# Reading a minibinder's interface, one mutation at a time

The target is a YceI-like domain protein from Cloacibacterium.

Target sequence: MKTLSTVLKTAVLLLSLNVSAQEKTSFVSINGTTNVNTFKCVNNSFHQLVPLSLNHSSDNKFAETSINLIVKDFDCKNRIMTNDFRDIIHAEKYPFLNITFLSLDKKDHNTYKAFVQVKMMNKVKKYFVDLTLKDSVLVGNKTLRFSEFDIVPPKKFGGMVSVKDDLNLAVSLKVKP

Starting minibinder: NDPDDKKAKYEMKKIMMENYGNLDKQREGLEKLIDKHPSPKKRKKYKKLAKKALKEMEESMNR

Structure prediction before any mutation:
Amino acid sequence: MKTLSTVLKTAVLLLSLNVSAQEKTSFVSINGTTNVNTFKCVNNSFHQLVPLSLNHSSDNKFAETSINLIVKDFDCKNRIMTNDFRDIIHAEKYPFLNITFLSLDKKDHNTYKAFVQVKMMNKVKKYFVDLTLKDSVLVGNKTLRFSEFDIVPPKKFGGMVSVKDDLNLAVSLKVKP
Amino acid sequence: NDPDDKKAKYEMKKIMMENYGNLDKQREGLEKLIDKHPSPKKRKKYKKLAKKALKEMEESMNR
């Protein structure tokens, strides 16, 4: 009885782990360039799903397709660079970056055009973003400017390294089934 | 602009950014680059730039 019960519990645990390992994680990244290299800061600590239709959300209209990112959760892979990023975007004063889908229009089999509101720092900006649906994930990007959000692109090492004003906001977002 | 200075400064910024937050590797890379330069005057100039860059990196690491 103990041996059979132990085997059954082990099998259930293994099946549970396998199911968890198959799910993909949504992320948002901010990609920047300097006069010598590129950098990437990734946020994957949110769980909101994107519905492919925005027409049927009657209960929570204002937050229906809103992704709220904790700015301190952006990871630039390097601890010092992550701290620098938090300073540049004023994470202490503006702890959230919000991405709201205002509309999502299908263009063909796997492509969508989104109208997106981005709140970052003390600014709100709206963009059209092309998205591709692949494996139940919407993927796309948009080139913005740090200066649109009152972020001053920094200069480092006596001006030898400068961050360009262009930033690329990239998304990889699981869709709601 | 001096092509030699442009090349040296480009290599210096690559070393700094490739080793961001690692003072030992940044210092080592900068010293090797500078010590190879044939001009004593240029070596002195680049040592000053390297010193300032490493000081700034150290200050960022202490924040």
């Amino acid at each position: 009885m103990k041996t059979l019960s132990t085997v059954l519990k082990t099998a259930v645990l293994l099946l549970s782990l396998n199911v968890s390992a198959q799910e993909k994680t949504s992320f948002v990244s901010i990609n920047g360039t300097t006069n010598v290299n590129t950098f990437k800061c990734v946020n994957n600590s949110f769980h909101q799903l994107v519905p492919l239709s925005l027409n049927h959300s009657s209960d929570n209209k204002f937050a229906e397709t809103s992704i709220n990112l904790i700015v301190k959760d952006f990871d630039c892979k390097n601890r010092i660079m992550t701290n620098d990023f938090r300073d540049i975007i004023h994470a202490e004063k503006y702890p959230f970056l919000n991405i709201t889908f205002l509309s999502l229009d299908k263009k063909d089999h796997n492509t969508y055009k989104a109208f997106v509101q981005v709140k970052m720092m003390n600014k709100v900006k709206k963009y059209f973003v092309d998205l591709t649906l692949k494996d139940s994930v919407l993927v796309g990007n948009k080139t913005l400017r740090f200066s649109e959000f009152d972020i001053v692109p920094p200069k480092k090492f006596g001006g030898m390294v400068s961050v360009k004003d262009d930033l690329n906001l990239a998304v990889s977002l699981k869709v709601k089934p | 602009n001096d092509p030699d200075d442009k090349k040296a400064k480009y290599e210096m910024k690559k070393i700094m950014m490739e080793n961001y937050g690692n003072l030992d590797k940044q210092r080592e890379g900068l010293e090797k680059l500078i010590d190879k330069h044939p001009s004593p005057k240029k070596r002195k100039k680049y040592k000053k730039l390297a010193k300032k860059a490493l000081k700034e990196m150290e200050e960022s690491m202490n924040r």

Every structure and outcome here comes from a computer model, and none has been measured in a lab.

## 1. Arginine in place of Lys13

Lys13, in the binder's first helix, rests against the target's Val36 and Met160. How does binding shift, if at all, with arginine here?

Prediction: It shifts upward, and this mutant becomes the working design. Arg13 keeps both contacts and also reaches the target's Asn35 and Val161, though that extra reach need not be the cause.

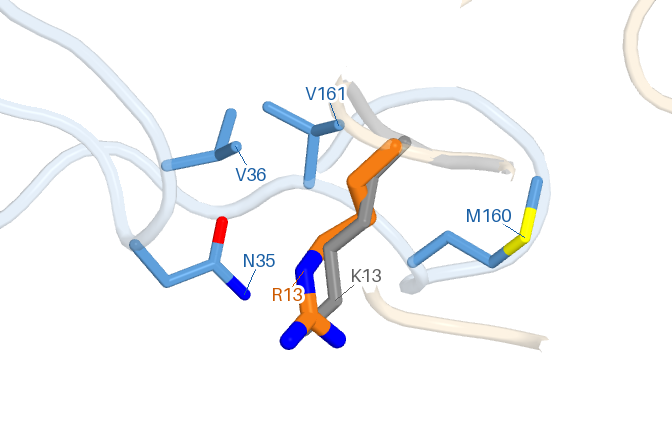
Arginine (orange) replaces Lys13 (gray) beside the target's Asn35, Val36, Met160 and Val161 (blue). Here and below, any dashes link polar atoms that lie close in one sampled model; only those that persist from model to model count as bonds in the text.

## 2. Valine in place of Met57

Met57, in the binder's third helix, lies against the target's Phe157. Which way does valine move affinity?

Prediction: Sharply downward, and the model cannot place the binder reliably. Short, branched valine probably cannot reach the aromatic ring as flexible methionine does.

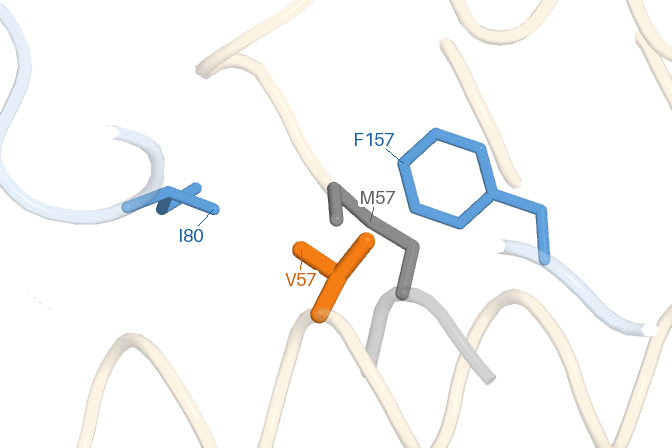
Valine replaces Met57, with the target's Ile80 and Phe157.

## 3. Glutamate in place of Lys9

Lys9, in the binder's first helix, only grazes the target's Met160. Does reversing its charge impair binding?

Prediction: No, binding is left intact, and the working design keeps Lys9. Glu9 is just as peripheral, which may explain why charge matters little. The binder's Arg13 gains a hydrogen bond to the target's Met160 backbone, without evident benefit.

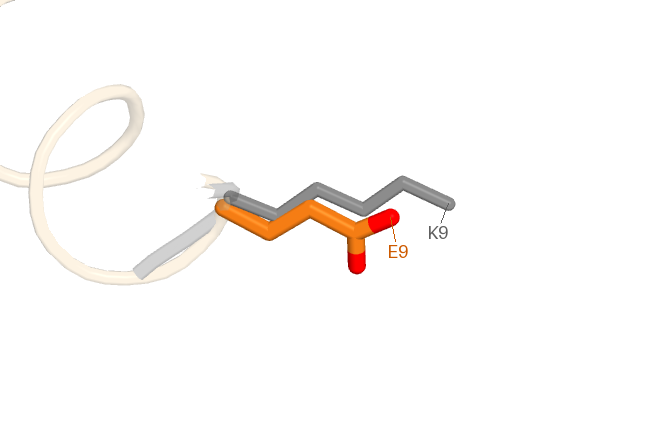
Glutamate replaces Lys9, with no target residue close enough to draw.

## 4. Glutamine in place of Glu56

From the binder's third helix, Glu56 touches the target's Lys156 and Phe157, forms a salt bridge with Lys156, and hydrogen-bonds to the backbone of Phe157 and Gly158. Does glutamine compromise binding?

Prediction: Yes, binding is compromised, so Glu56 stays. Gln56 preserves the backbone bonds and Phe157 contact but loses Lys156 entirely. Since the two side chains have similar shapes, the missing charge is the likely cause.

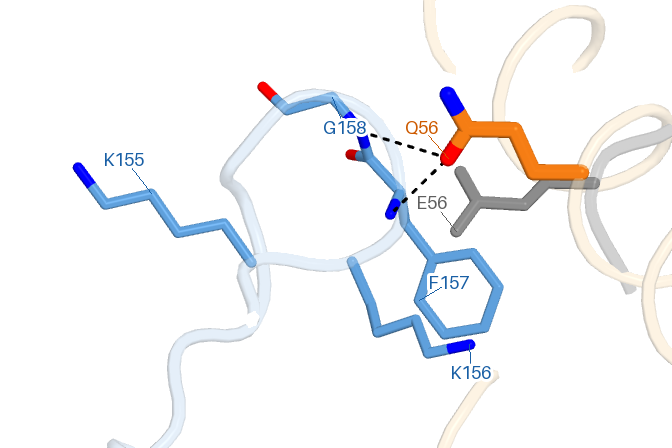
Glutamine replaces Glu56 near the target's Lys155, Lys156, Phe157 and Gly158.

## 5. Aspartate in place of Asn22

Asn22 sits in a binder loop and makes no lasting target contact. Is aspartate tolerated without loss of affinity?

Prediction: Yes, with affinity about unchanged, and the mutation is not carried forward. Asp22 also stays clear of the target, so its charge presumably has little to act on.

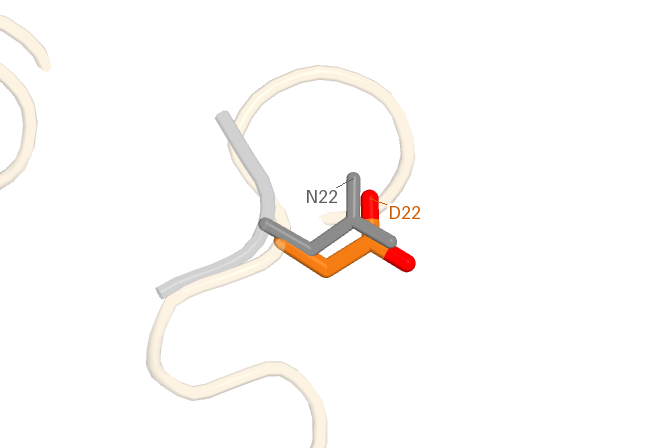
Aspartate replaces Asn22, with no target residue close enough to draw.

## 6. Lysine in place of Tyr10

Tyr10, in the binder's first helix, leans on the target's Val36. Will lysine let the binder engage more strongly?

Prediction: No, less strongly, so Tyr10 stays. Lys10 finds no stable partner, suggesting that nonpolar Val36 prefers a broad ring to a charged chain. The binder's Glu56 also loses its salt bridge to the target's Lys156, and new hydrogen bonds from binder Ser60 and Met61 apparently don't compensate.

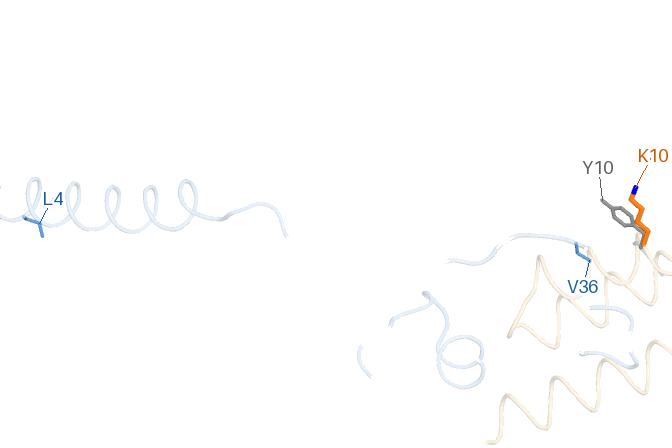
Lysine replaces Tyr10, with the target's Leu4 and Val36.

## 7. Isoleucine in place of Met57

The binder's Met57 still meets the target's Phe157. How does binding shift with isoleucine, which is larger than valine?

Prediction: It shifts far downward, again with no dependable pose, and Met57 stays. Isoleucine and valine both branch next to the backbone, so shape seems to matter here beyond simple hydrophobicity.

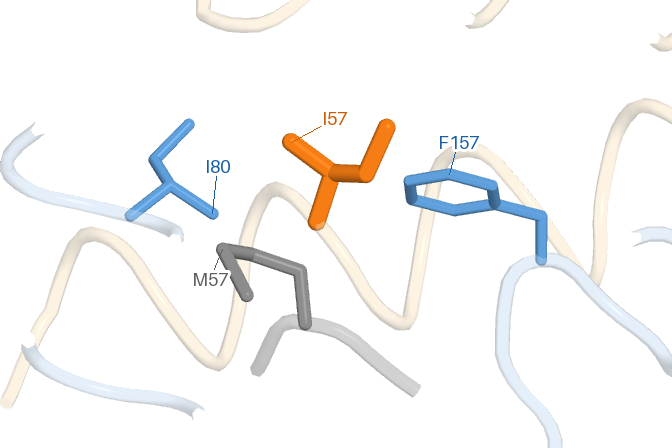
Isoleucine replaces Met57, with the target's Ile80 and Phe157.

## 8. Histidine in place of Met16

Met16 presses on the target's Phe157 from the binder's first helix. In which direction does histidine shift affinity?

Prediction: Steeply downward, so Met16 stays. His16 still touches Phe157, but the binder's Tyr20 loses that ring as Leu30 moves against it. A rigid, polar side chain probably disturbs this hydrophobic cluster.

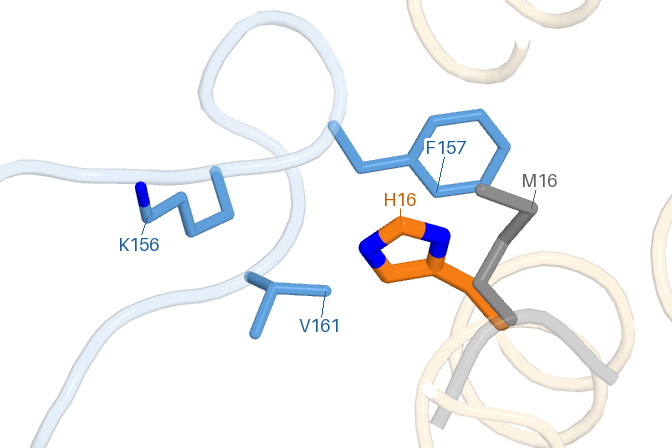
Histidine replaces Met16 near the target's Lys156, Phe157 and Val161.

## 9. Glutamine in place of Arg13

The binder's Arg13 spans the target's Asn35, Val36, Met160 and Val161. Does glutamine impair binding?

Prediction: Yes, binding is impaired, and the mutant is set aside. Gln13 touches the three nonpolar residues and hydrogen-bonds to Asn35 and the Met160 backbone. These contacts look reasonable and don't explain the decline.

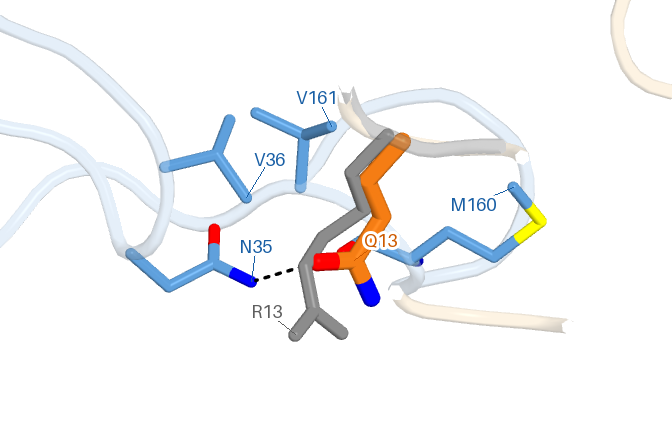
Glutamine replaces Arg13 beside the target's Asn35, Val36, Met160 and Val161.

## 10. Histidine in place of Arg13

The binder's Arg13 still covers that same patch of target. Does histidine compromise binding?

Prediction: Yes, severely, so it is not adopted. His13 retains only the target's Val36 and Val161. Its stiff, polar ring may fit poorly, and histidine favors helices less than arginine does.

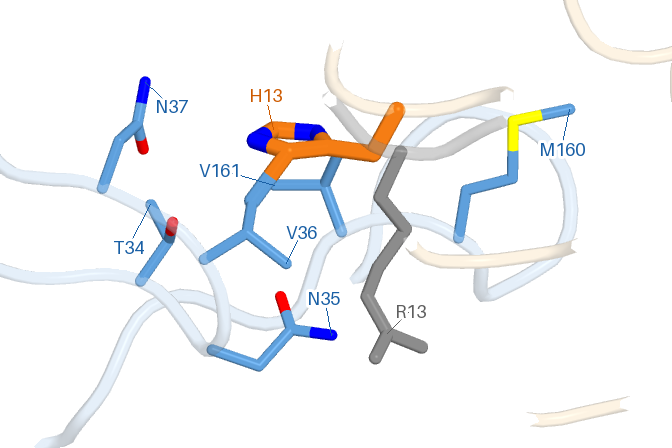
Histidine replaces Arg13 among the target's Thr34, Asn35, Val36, Asn37, Met160 and Val161.

## 11. Tyrosine in place of Ala53

Ala53, in the binder's third helix, touches the target's Phe157. Is tyrosine tolerated without loss of affinity?

Prediction: No, affinity drops, and Ala53 stays. Tyr53 still meets Phe157, but the binder's Met12 loses the target's Met160, while binder Arg13 and Lys14 lose target Val36. The large ring may be nudging the first helix out of position.

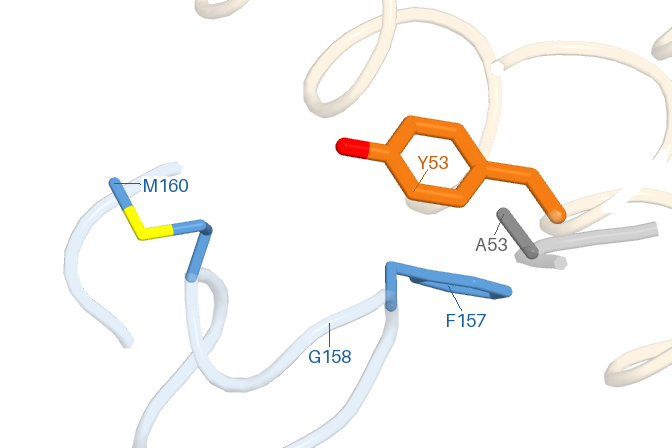
Tyrosine replaces Ala53 near the target's Phe157, Gly158 and Met160.

## 12. Alanine in place of Arg13

The binder's Arg13 reaches across the target's Asn35, Val36, Met160 and Val161. Will alanine let the binder engage more strongly?

Prediction: Yes, much more strongly, and this mutant becomes the working design. Ala13 touches just Val36 and Met160. Elsewhere, binder Lys9 settles onto target Met160, binder Tyr20 reaches target Lys156, and the binder's Met61 backbone hydrogen-bonds to target Arg79, while binder Glu56 gives up some contacts. Alanine is small, nonpolar and an excellent helix former, so it may let the helix seat snugly without burying a polar group.

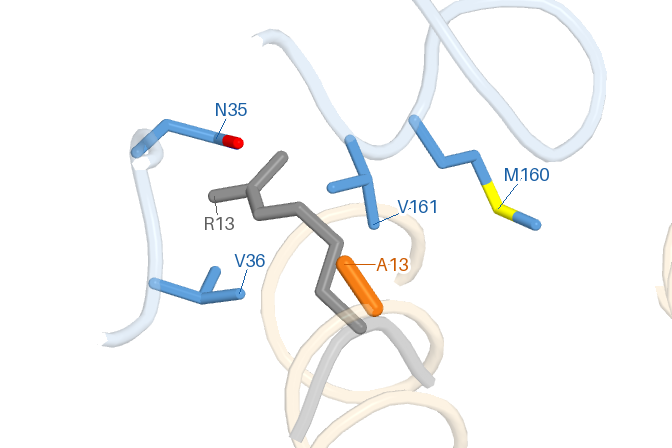
Alanine replaces Arg13 beside the target's Asn35, Val36, Met160 and Val161.

## 13. Leucine in place of Ala53

The binder's Ala53 offers only a methyl group to the target's Phe157. How does binding shift, if at all, with leucine?

Prediction: It hardly shifts, and Ala53 stays. Leu53 touches the target's Phe157 and Met160, but binder Met12 loses Met160 and binder Glu56 loses its salt bridge. The gains and losses may cancel.

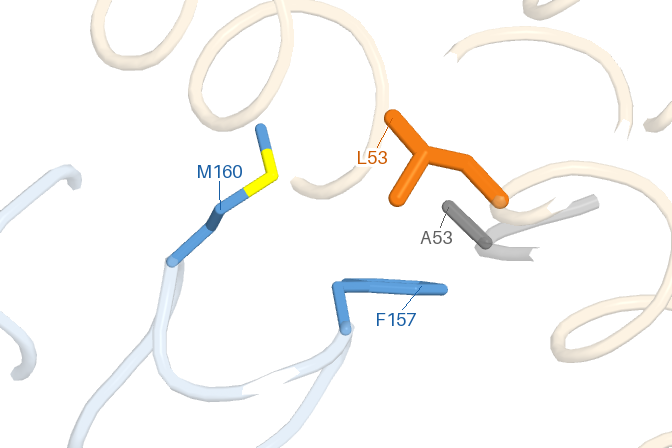
Leucine replaces Ala53 near the target's Phe157 and Met160.

## 14. Leucine in place of Met12

Met12, in the binder's first helix, lies alongside the target's Met160. Which way does leucine move affinity?

Prediction: Neither way, so the working design keeps Met12. Leu12 makes the same contact, suggesting that either hydrophobic side chain will serve.

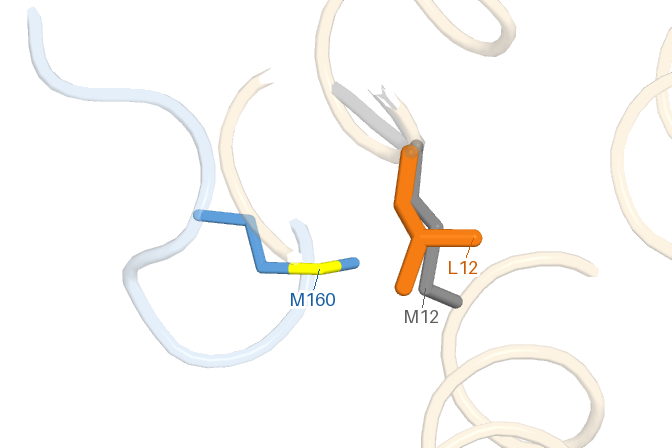
Leucine replaces Met12 next to the target's Met160.

## 15. Proline in place of Ala13

The binder's Ala13 nestles against the target's Val36 and Met160. Does proline impair binding?

Prediction: Yes, binding is impaired, and Ala13 stays. Pro13 keeps both contacts, but binder Lys9 loses Met160 and binder Lys14 loses Val36. Proline cannot donate a backbone hydrogen bond, so it probably distorts the helix.

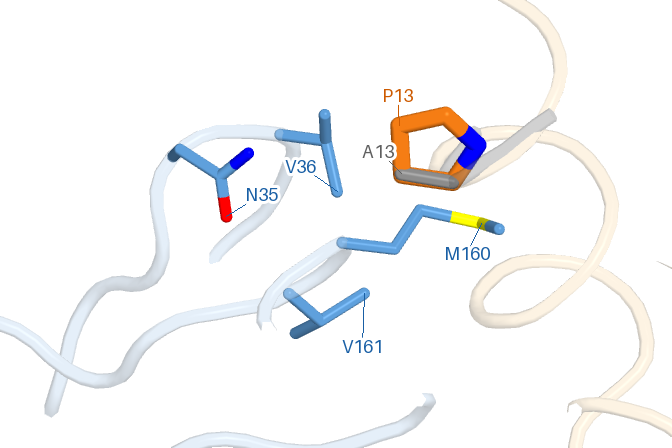
Proline replaces Ala13 beside the target's Asn35, Val36, Met160 and Val161.

## 16. Histidine in place of Arg63

Arg63, at the binder's tail, forms salt bridges with the target's Asp84 and Asp87. Does histidine compromise binding?

Prediction: No, binding is intact, and with no gain Arg63 stays. His63 loses both bridges and merely brushes Asp87. Charge pairs at a flexible chain end may contribute little.

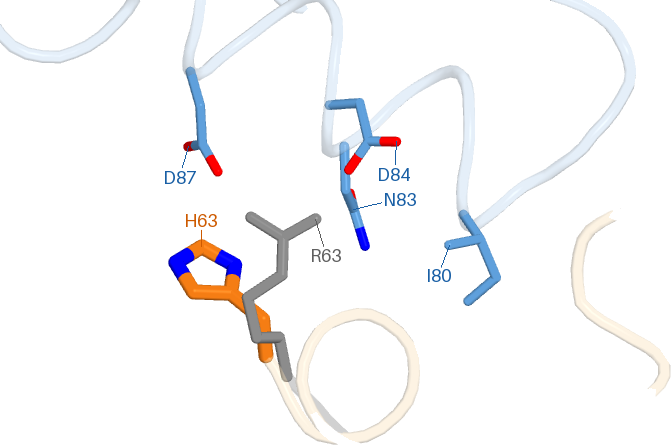
Histidine replaces Arg63 near the target's Ile80, Asn83, Asp84 and Asp87.

## What this target wants

The best design carries one mutation, alanine in place of the original Lys13. It is predicted to bind far better than the start, with a confidently modelled interface.

Final minibinder: NDPDDKKAKYEMAKIMMENYGNLDKQREGLEKLIDKHPSPKKRKKYKKLAKKALKEMEESMNR

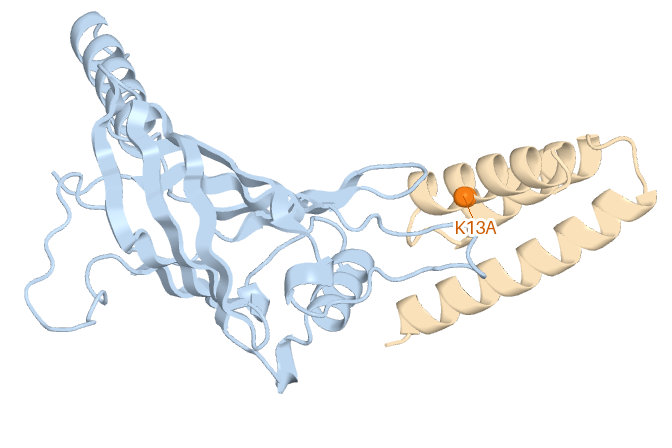
The final complex shows the target in pale blue, the binder in pale orange and the changed side chain as orange spheres.

The predictions favor hydrophobic packing around the target's Phe157, with flexible methionines at binder positions 16 and 57 and alanine or leucine at 53. Next to this cluster, they favor glutamate at binder position 56, paired with the target's Lys156.

Against the target's Val36 and Met160, they favor a small helix former at binder position 13, tyrosine at 10, and methionine or leucine at 12. Binder Met17, Tyr20 and Met61 also line the modelled interface but go untested, while positions 9, 22 and 63 accept the changes tried.

The predictions argue against valine or isoleucine at binder position 57, histidine at 16, tyrosine at 53, lysine at 10, losing the charge at 56, and bulky polar residues or proline at 13.